Researcher: The target is the bleomycin resistance protein from Streptomycetaceae: MSAPGFTEEAIPVLRVSDAAAAVDWYARLGFAKQWEHRFEPHFPAFVEVARGSVRLFLSEHEGDARPDTLVYLRVRDVDAVAARFAASGSTGSTGEEPPAIEEMPWARELHLADPDGNRLRIGTPTEEA

The starting binder is an antibody Fv: VH: QVQLQESGPGLVKPSETLSLTCTVSGFGPIAPYDHWVRQAPGKGLEWLGVIADEENTKYNTPFTSRLTISVDTSKNQFSLKLSSVTAADTAVYYCARSFMYPFDHWGQGTLVTVSS VL: EIVLTQSPDFQSVTPKEKVTITCRASQSVSNYLHWYQQKPDQSPKLLIKHATQSASGIPSRFSGSGSGTDFTLTINSLEAEDAATYYCQQSQSSPWTFGQGTKLEIK

The two are predicted to dock like this:
């Protein structure tokens, strides 16, 4: 038996060029910074962001992850995610188009790219799928 | 499991350069910072400096003019050079690695004596 | 630079007693305070990370408490093998610093 209070999980590590900017971007999806490790202001940072039980690592370290990584996030309510993302965007600017939810046979999905080109497919499974 | 091992001469003459290498074995790092720490006989622990990669180092203030920490990623090694040594530099030298703040992994330490 | 001051510097203790070691930081280190045990002729060993979390494989008699500037390492029911020097270390800001050490001896 493993130690109490521990649940095995997989945490994606995403390469980012600017962890602070990435934290702000992922906050639009409901992620909150949990902690940051940066020895000096110019050192590469390593950050955890979390949304409920879903965690991601954001790394400025060149060796940790390749750019342009794809992550699938299964969420309870992709419509709420899309609404939060749209509400956090600026109106009246040349900012991003509001995201559309795509209807797939298995899920309703939101497809986004972060500022570093990491792709997120965020889906709520269909009840009957 | 990550393991660290110091190597280098145990005796160095005054005014010369102390040179040590730390070899890291085991699974590669997630967000690694590699450090040198020393301990003079009967004294406490003194942090010397850190390296994240070839371009990012930081040295403790008293050592900024004498200390160089470098990395060789092809050999999974990092090294210490301390120039112009005196008897005050006699110490056990440890390499150590930090993940997520604490020093989780330490080398066994190597005694370097500065003596004529 | 953040100075860590440990108390006491030295303590002679009887087995099975409770031992308390304190570490005071010159400014807040939040919970970025860690404790190490160093036995004679050995490298330091991580005991407690982030003020209160036991490192892997550490006996339950070791516990840590505190946050900000005042921290405590507690050994409940001291064992003979706990004779060692104990160091606190902060990772809140560069340069990373250690306390001066607390040496425990068995009576």
């Amino acid at each position: 038996m493993s130690a109490p209070g521990f649940t095995e999980e997989a945490i994606p590590v995403l390469r980012v060029s600017d962890a602070a900017a990435a934290v702000d971007w992922y906050a639009r999806l409901g992620f909150a910074k949990q902690w940051e490790h940066r020895f000096e202001p110019h050192f590469p940072a390593f950050v955890e962001v979390a949304r409920g039980s879903v965690r991601l690592f954001l790394s400025e370290h060149e060796g940790d992850a390749r750019p342009d990584t794809l992550v699938y996030l299964r969420v309870r309510d992709v419509d709420a995610v899309a609404a939060r993302f749209a509400a956090s965007g600026s109106t009246g600017s040349t900012g991003e188009e509001p995201p559309a939810i795509e209807e797939m046979p298995w899920a309703r999905e939101l497809h986004l790219a972060d500022p570093d080109g990491n792709r997120l497919r965020i889906g709520t499974p269909t009840e009957e799928a | 499991q990550v393991q660290l091992q110091e190597s280098g001469p145990g005796l160095v003459k005054p005014s010369e350069t102390l040179s040590l290498t730390c070899t890291v074995s085991g699974f590669g790092p997630i967000a690694p910072y590699d450090h040198w720490v020393r301990q003079a006989p009967g004294k406490g622990l003194e942090w010397l400096g850190v390296i994240a990669d070839e371009e990012n180092t930081k040295y403790n203030t008293p050592f900024t003019s004498r200390l160089t920490i470098s990395v060789d990623t092809s050999k999974n090694q990092f090294s210490l050079k301390l120039s112009s040594v005196t008897a005050a530099d006699t110490a056990v030298y440890y390499c150590a690695r930090s993940f997520m703040y604490p020093f989780d992994h330490w080398g066994q330490g190597t005694l370097v004596t500065v003596s004529s | 630079e953040i100075v860590l001051t440990q108390s006491p510097d030295f303590q002679s203790v009887t087995p099975k007693e409770k031992v308390t070691i304190t570490c005071r930081a010159s400014q807040s280190v939040s919970n970025y305070l860690h404790w190490y045990q160093q036995k004679p002729d050995q490298s330091p060993k991580l005991l407690i990370k982030h003020a209160t979390q036991s490192a892997s494989g550490i006996p339950s008699r070791f516990s840590g408490s505190g946050s900000g500037t005042d921290f405590t390492l507690t050994i409940n029911s001291l064992e003979a093998e706990d004779a060692a020097t104990y160091y606190c270390q902060q990772s809140q800001s560069s340069p990373w610093t250690f306390g001066q050490g607390t040496k425990l001896e068995i009576k």

How does it sit on the target?

Modeller: It has no reliable placement, so its contacts are unknown. All structures and binding effects here are computed, not measured. H: and L: mark the binder's heavy and light chains, each numbered sequentially; target residues have no prefix. The reference is the best design so far.

Researcher: Characterise the binding outcome of H:Tyr33→His/H:Lys58→His/L:Trp96→Phe, in CDR-H1, CDR-H2 and CDR-L3.

Modeller: Predicted binding is about unchanged, and the start remains the reference. Two smaller aromatics and the loss of a lysine leave the placement unresolved.

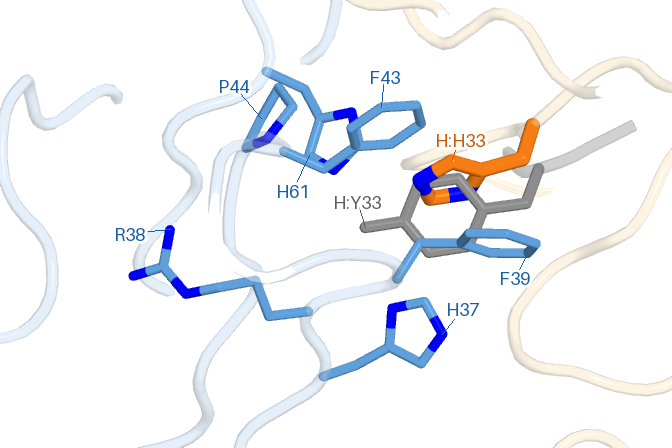
H:Tyr33→His near His37, Phe39 and Phe43, with the old side chain gray, the new one orange and target residues blue. Dashes in these pictures mark polar contacts in a single prediction; the text goes by what most predictions agree on, which may be fewer bonds.

Researcher: Compare H:Ala31→His/H:Ala52→Met/L:Trp96→Tyr, in the same loops, with the reference: which binds more tightly?

Modeller: The reference is predicted to. Both alanines gain bulk, but without a trustworthy pose, contacts cannot explain the loss.

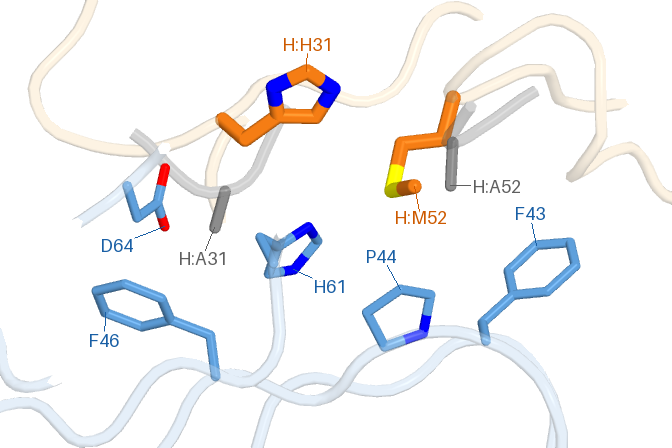
H:Ala31→His/H:Ala52→Met near Phe43, Pro44, His61 and Asp64.

Researcher: Tell me whether H:Tyr33→Ile/L:Ser94→Tyr gains or loses affinity.

Modeller: It loses predicted affinity. CDR-H1 gives up a ring, CDR-L3 acquires one, and the binder still does not settle.

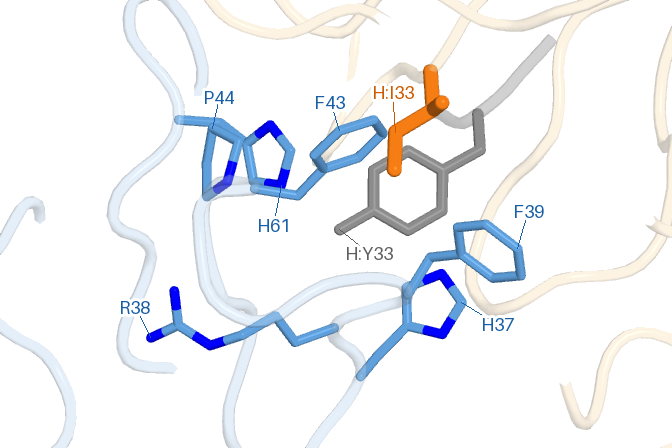
H:Tyr33→Ile near His37, Phe39 and Phe43.

Researcher: What does H:Tyr33→Trp/H:Ser98→Arg do to binding?

Modeller: It weakens modelled binding. A larger ring in CDR-H1 and a positive charge in CDR-H3 bring no dependable pose to interpret.

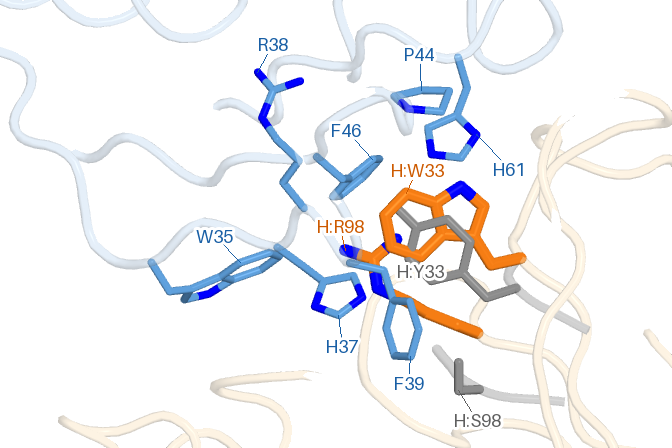
H:Tyr33→Trp/H:Ser98→Arg near Trp35, His37 and Phe39.

Researcher: Would H:Ile30→Val/H:Tyr33→Ile/H:Lys58→Gly strengthen the grip?

Modeller: No, it is expected to weaken it. All three side chains shrink, and the placement stays uncertain.

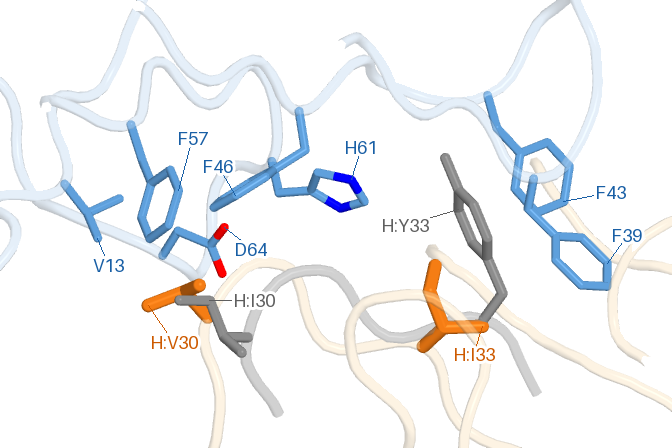
H:Ile30→Val/H:Tyr33→Ile near Val13, Phe39, Phe46 and Phe57.

Researcher: Does H:Ala31→Gly/H:Ser98→Asp help or hurt?

Modeller: It helps in the predictions, and this mutant becomes the reference. A defined pose appears, in which the H:Gly31 backbone hydrogen-bonds to Asp64 and H:Asp98 to His37. Glycine may let the loop adjust, and a carboxylate suits a histidine partner, but neither swap can be credited alone.

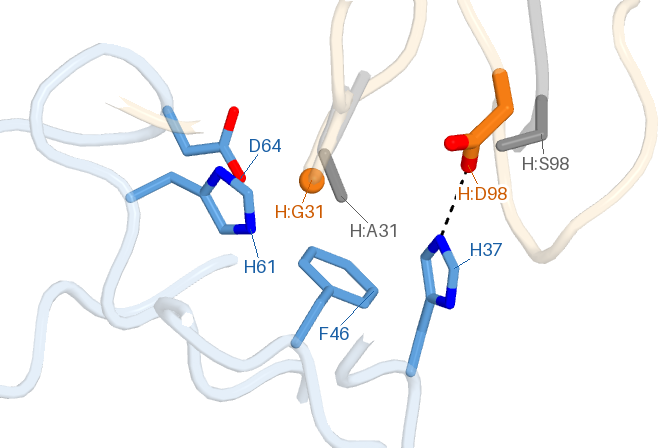
H:Ala31→Gly/H:Ser98→Asp near His37, His61 and Asp64.

Researcher: Characterise the outcome of H:Tyr33→Phe/H:Lys58→Val/H:Asp98→Ser.

Modeller: In the reference, H:Tyr33 lies against His37, Arg38, Phe39, Phe43 and His61, and hydrogen-bonds to the backbone of Phe39 and Pro44. H:Lys58 touches Phe39 and Glu40, while H:Asp98 bonds to His37. Predicted binding is severely impaired, and the pose is lost. Removing the tyrosine hydroxyl and the carboxylate probably costs anchoring hydrogen bonds, though the lysine may matter too.

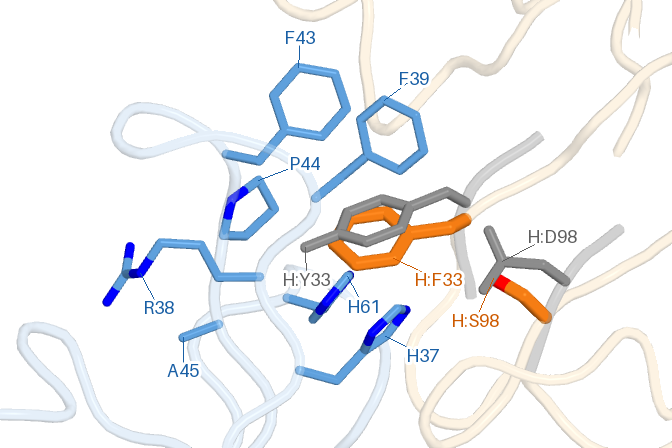
H:Tyr33→Phe/H:Asp98→Ser near His37, Phe39 and Pro44.

Researcher: Which binds more tightly, H:Ile30→Tyr/H:Gly31→Asp/H:Tyr33→Phe or the reference?

Modeller: H:Ile30 nestles against Val13, Phe46, Phe57 and Asp64; the other two make the hydrogen bonds just described. The predictions favor the reference, and the mutant has no clear placement. The hydroxyl is missing again, and the new aspartate may be repelled by Asp64.

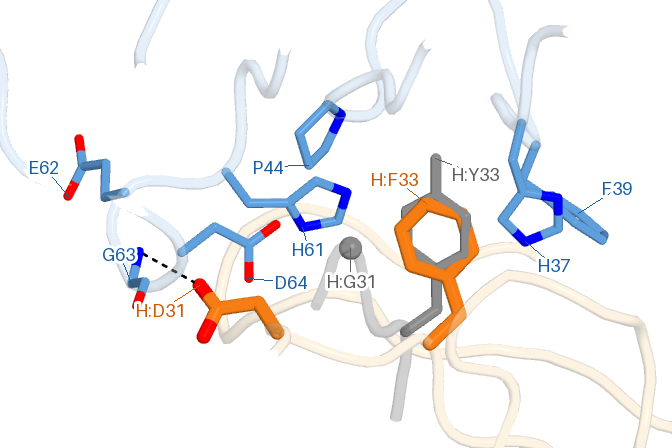
H:Gly31→Asp/H:Tyr33→Phe near Phe39, Pro44, Glu62 and Asp64.

Researcher: Does H:Val50→Tyr/L:Trp96→His gain or lose affinity?

Modeller: Both original residues touch Phe39, and H:Val50 also meets Phe43. Computed affinity falls sharply, with no reliable pose. Tyrosine may crowd these rings, while histidine offers Phe39 less hydrophobic surface.

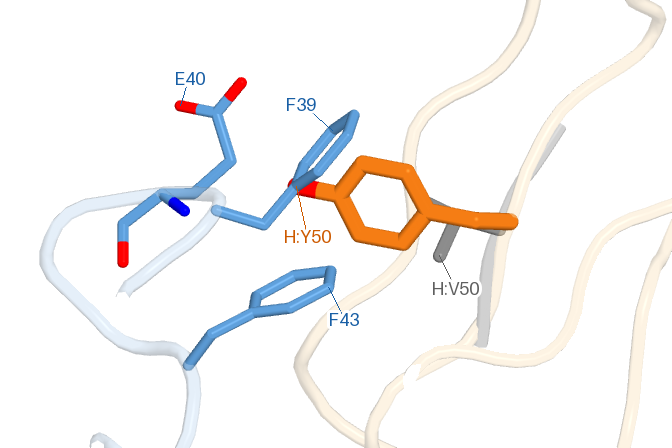
H:Val50→Tyr near Phe39, Glu40 and Phe43, with the mutant overlaid on the earlier pose.

Researcher: What does H:Gly31→Gln/H:Lys58→Gly do to binding?

Modeller: The existing glycine bonds to Asp64, and the lysine lies along Phe39 and Glu40. Modelled binding weakens. H:Gln31 keeps the backbone bond and adds contact with His61, but H:Gly58 only grazes Phe39 and Phe43. Elsewhere, H:Met100 gains Phe46 and Phe57, and H:Asp98 presses against His37, while H:Ile30 loses Phe57 and H:Tyr101 its packing with His37. Losing the lysine's long side chain is the likelier cost in this pose, although that swap is not isolated.

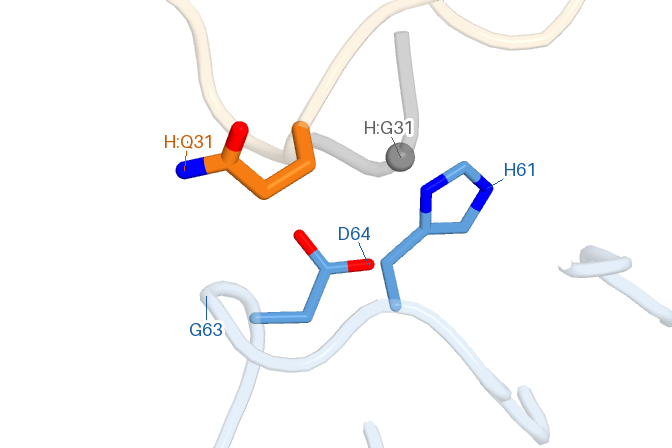
H:Gly31→Gln near His61, Gly63 and Asp64, with the old binder overlaid on the new pose.

Researcher: Would H:Asn56→Tyr/H:Asp98→Thr/L:Ser94→Asn strengthen the grip?

Modeller: H:Asn56 rests on His42, Phe43 and Pro44, H:Asp98 bonds to His37, and L:Ser94 touches Phe39. No, the predicted grip weakens. H:Tyr56 keeps the same neighbours, L:Asn94 adds a hydrogen bond to Glu40, H:Asp53 bonds to the Glu62 backbone, and H:Lys58 reaches Phe43. However, H:Thr98 makes no lasting contact, suggesting that the lost His37 bond outweighs these gains.

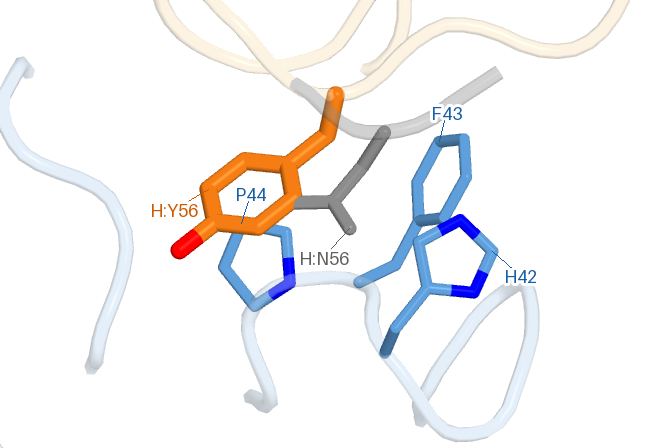
H:Asn56→Tyr near His42, Phe43 and Pro44.

Researcher: Does H:Ile30→Trp/H:Gly31→Gln/H:Met100→Asn help or hurt?

Modeller: The isoleucine contacts Val13, Phe46, Phe57 and Asp64, the glycine bonds to Asp64, and the methionine, in CDR-H3, leans on Trp35. Predicted binding improves greatly, making this mutant the reference.

H:Trp30 now meets Trp35, Phe46 and Phe57, an aromatic cluster that plausibly suits its broad ring. H:Gln31 keeps the backbone bond and lies along His61, Gly63 and Asp64, while H:Asn100 still touches Trp35. The H:Phe99 backbone also gains a hydrogen bond to His37, and H:Lys58 reaches Phe43. The tryptophan is a tempting explanation, but the three swaps share the credit.

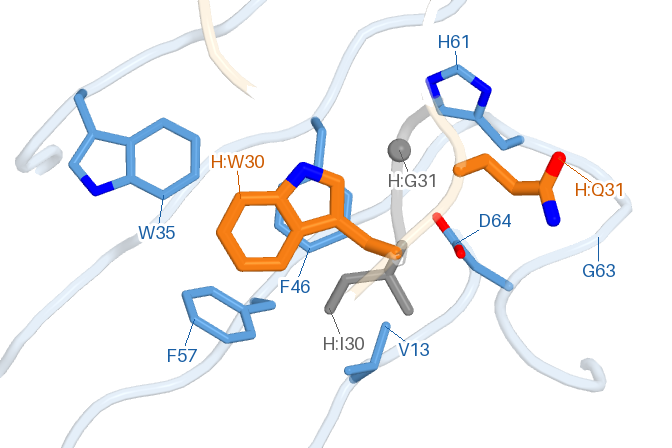
H:Ile30→Trp/H:Gly31→Gln near Trp35, Phe46, Phe57, His61 and Asp64.

Researcher: Characterise the outcome of H:Ala52→Thr/H:Asn56→His/H:Tyr101→Ile.

Modeller: H:Ala52 and H:Asn56 sit against Phe43 and Pro44. H:Tyr101 touches His37 and hydrogen-bonds to the backbone of Glu36 and Arg38. Computed binding is badly impaired, and the placement becomes uncertain. Isoleucine's side chain cannot hydrogen-bond, and the larger CDR-H2 residues may crowd the target loop.

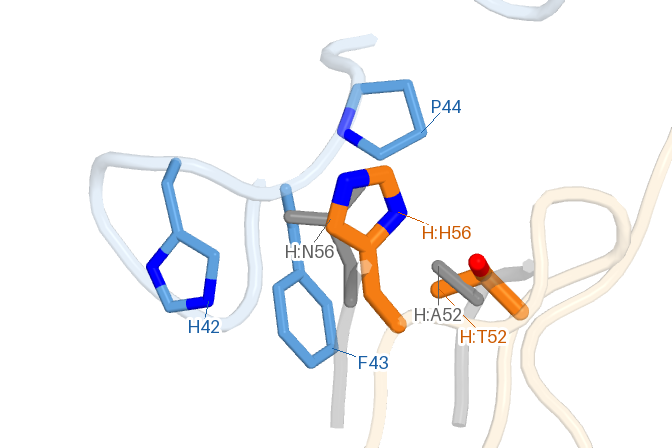
H:Ala52→Thr/H:Asn56→His near His42, Phe43 and Pro44.

Researcher: Compare H:Tyr33→Pro/H:Asn56→Leu/H:Lys58→Arg with the reference: which binds more tightly?

Modeller: H:Tyr33 retains its packing partners in this reference and bonds to the backbone of His37, Phe39 and Pro44. H:Asn56 meets Phe43 and Pro44; H:Lys58 touches Phe39 and Phe43 and forms a salt bridge with Glu40. The reference is predicted to bind far more tightly. The mutant has no settled pose. Arginine preserves the charge, so I suspect proline, which removes the aromatic ring and hydroxyl and constrains the backbone, though any of the three could contribute.

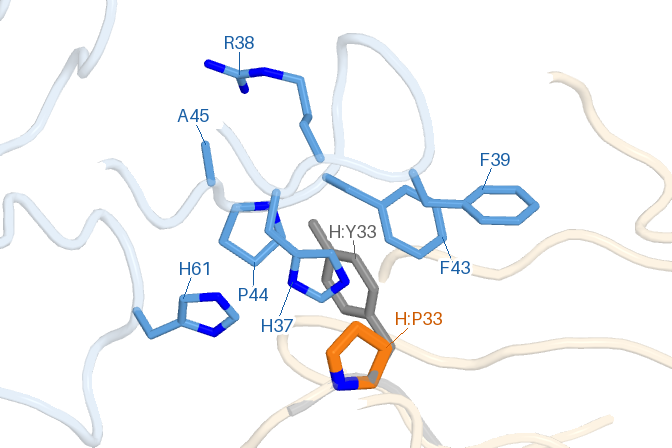
H:Tyr33→Pro near His37, Phe39 and Pro44, with the mutant overlaid on the earlier pose.

Researcher: Tell me whether H:Thr57→Val/L:Ser94→Tyr gains or loses affinity.

Modeller: H:Thr57 only brushes Phe43, and L:Ser94 sits against Phe39. Predicted affinity drops steeply, leaving no dependable pose. Tyrosine may be too bulky beside Phe39, or the threonine hydroxyl may support its own loop; the contacts do not decide it.

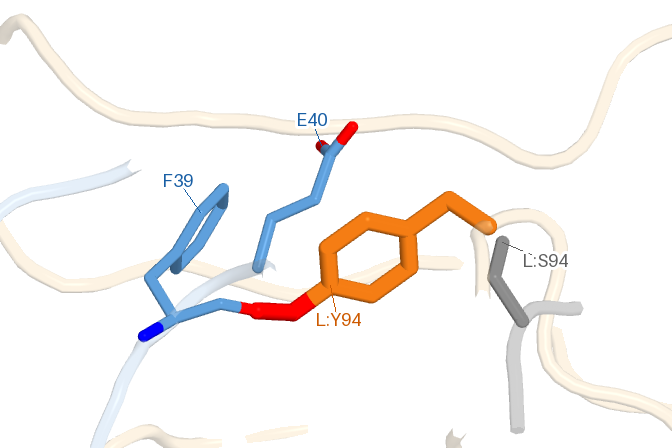
L:Ser94→Tyr near Phe39 and Glu40.

Researcher: Which design is best overall?

Modeller: The one carrying H:Ile30→Trp/H:Ala31→Gln/H:Ser98→Asp/H:Met100→Asn relative to the start. Its predicted binding is far better, with moderate confidence in the interface. Its sequence is: VH: QVQLQESGPGLVKPSETLSLTCTVSGFGPWQPYDHWVRQAPGKGLEWLGVIADEENTKYNTPFTSRLTISVDTSKNQFSLKLSSVTAADTAVYYCARDFNYPFDHWGQGTLVTVSS VL: EIVLTQSPDFQSVTPKEKVTITCRASQSVSNYLHWYQQKPDQSPKLLIKHATQSASGIPSRFSGSGSGTDFTLTINSLEAEDAATYYCQQSQSSPWTFGQGTKLEIK

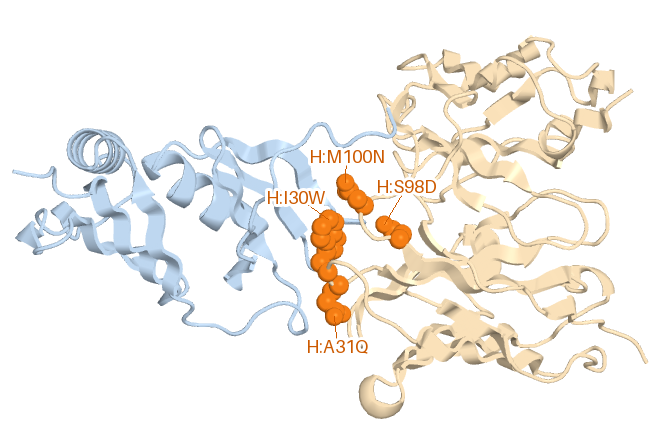
The whole final complex, with the target pale blue, the binder pale orange and side chains that differ from the start as orange spheres.

Researcher: What does this target want from a binder?

Modeller: The predictions favor covering its aromatic residues while hydrogen-bonding to His37 and the nearby backbone. In CDR-H1, that means a broad ring, H:Trp30, against Trp35, Phe46 and Phe57; a neutral H:Gln31 beside Asp64; and H:Tyr33 with both ring and hydroxyl. In CDR-H3, H:Asp98 and the H:Phe99 backbone engage His37, H:Asn100 meets Trp35, and H:Tyr101 bonds to the target backbone.

Around Phe39, Phe43 and Pro44, they favor keeping the compact H:Val50, H:Ala52, H:Asn56 and L:Ser94, alongside the rings of H:Trp47 and L:Trp96, with the long, positive H:Lys58 reaching Glu40.

They disfavor mutants that add bulk at those compact positions, put an acid beside Asp64, or strip the polar anchors from an established pose. Because every swap comes with others, each single-position preference remains an inference.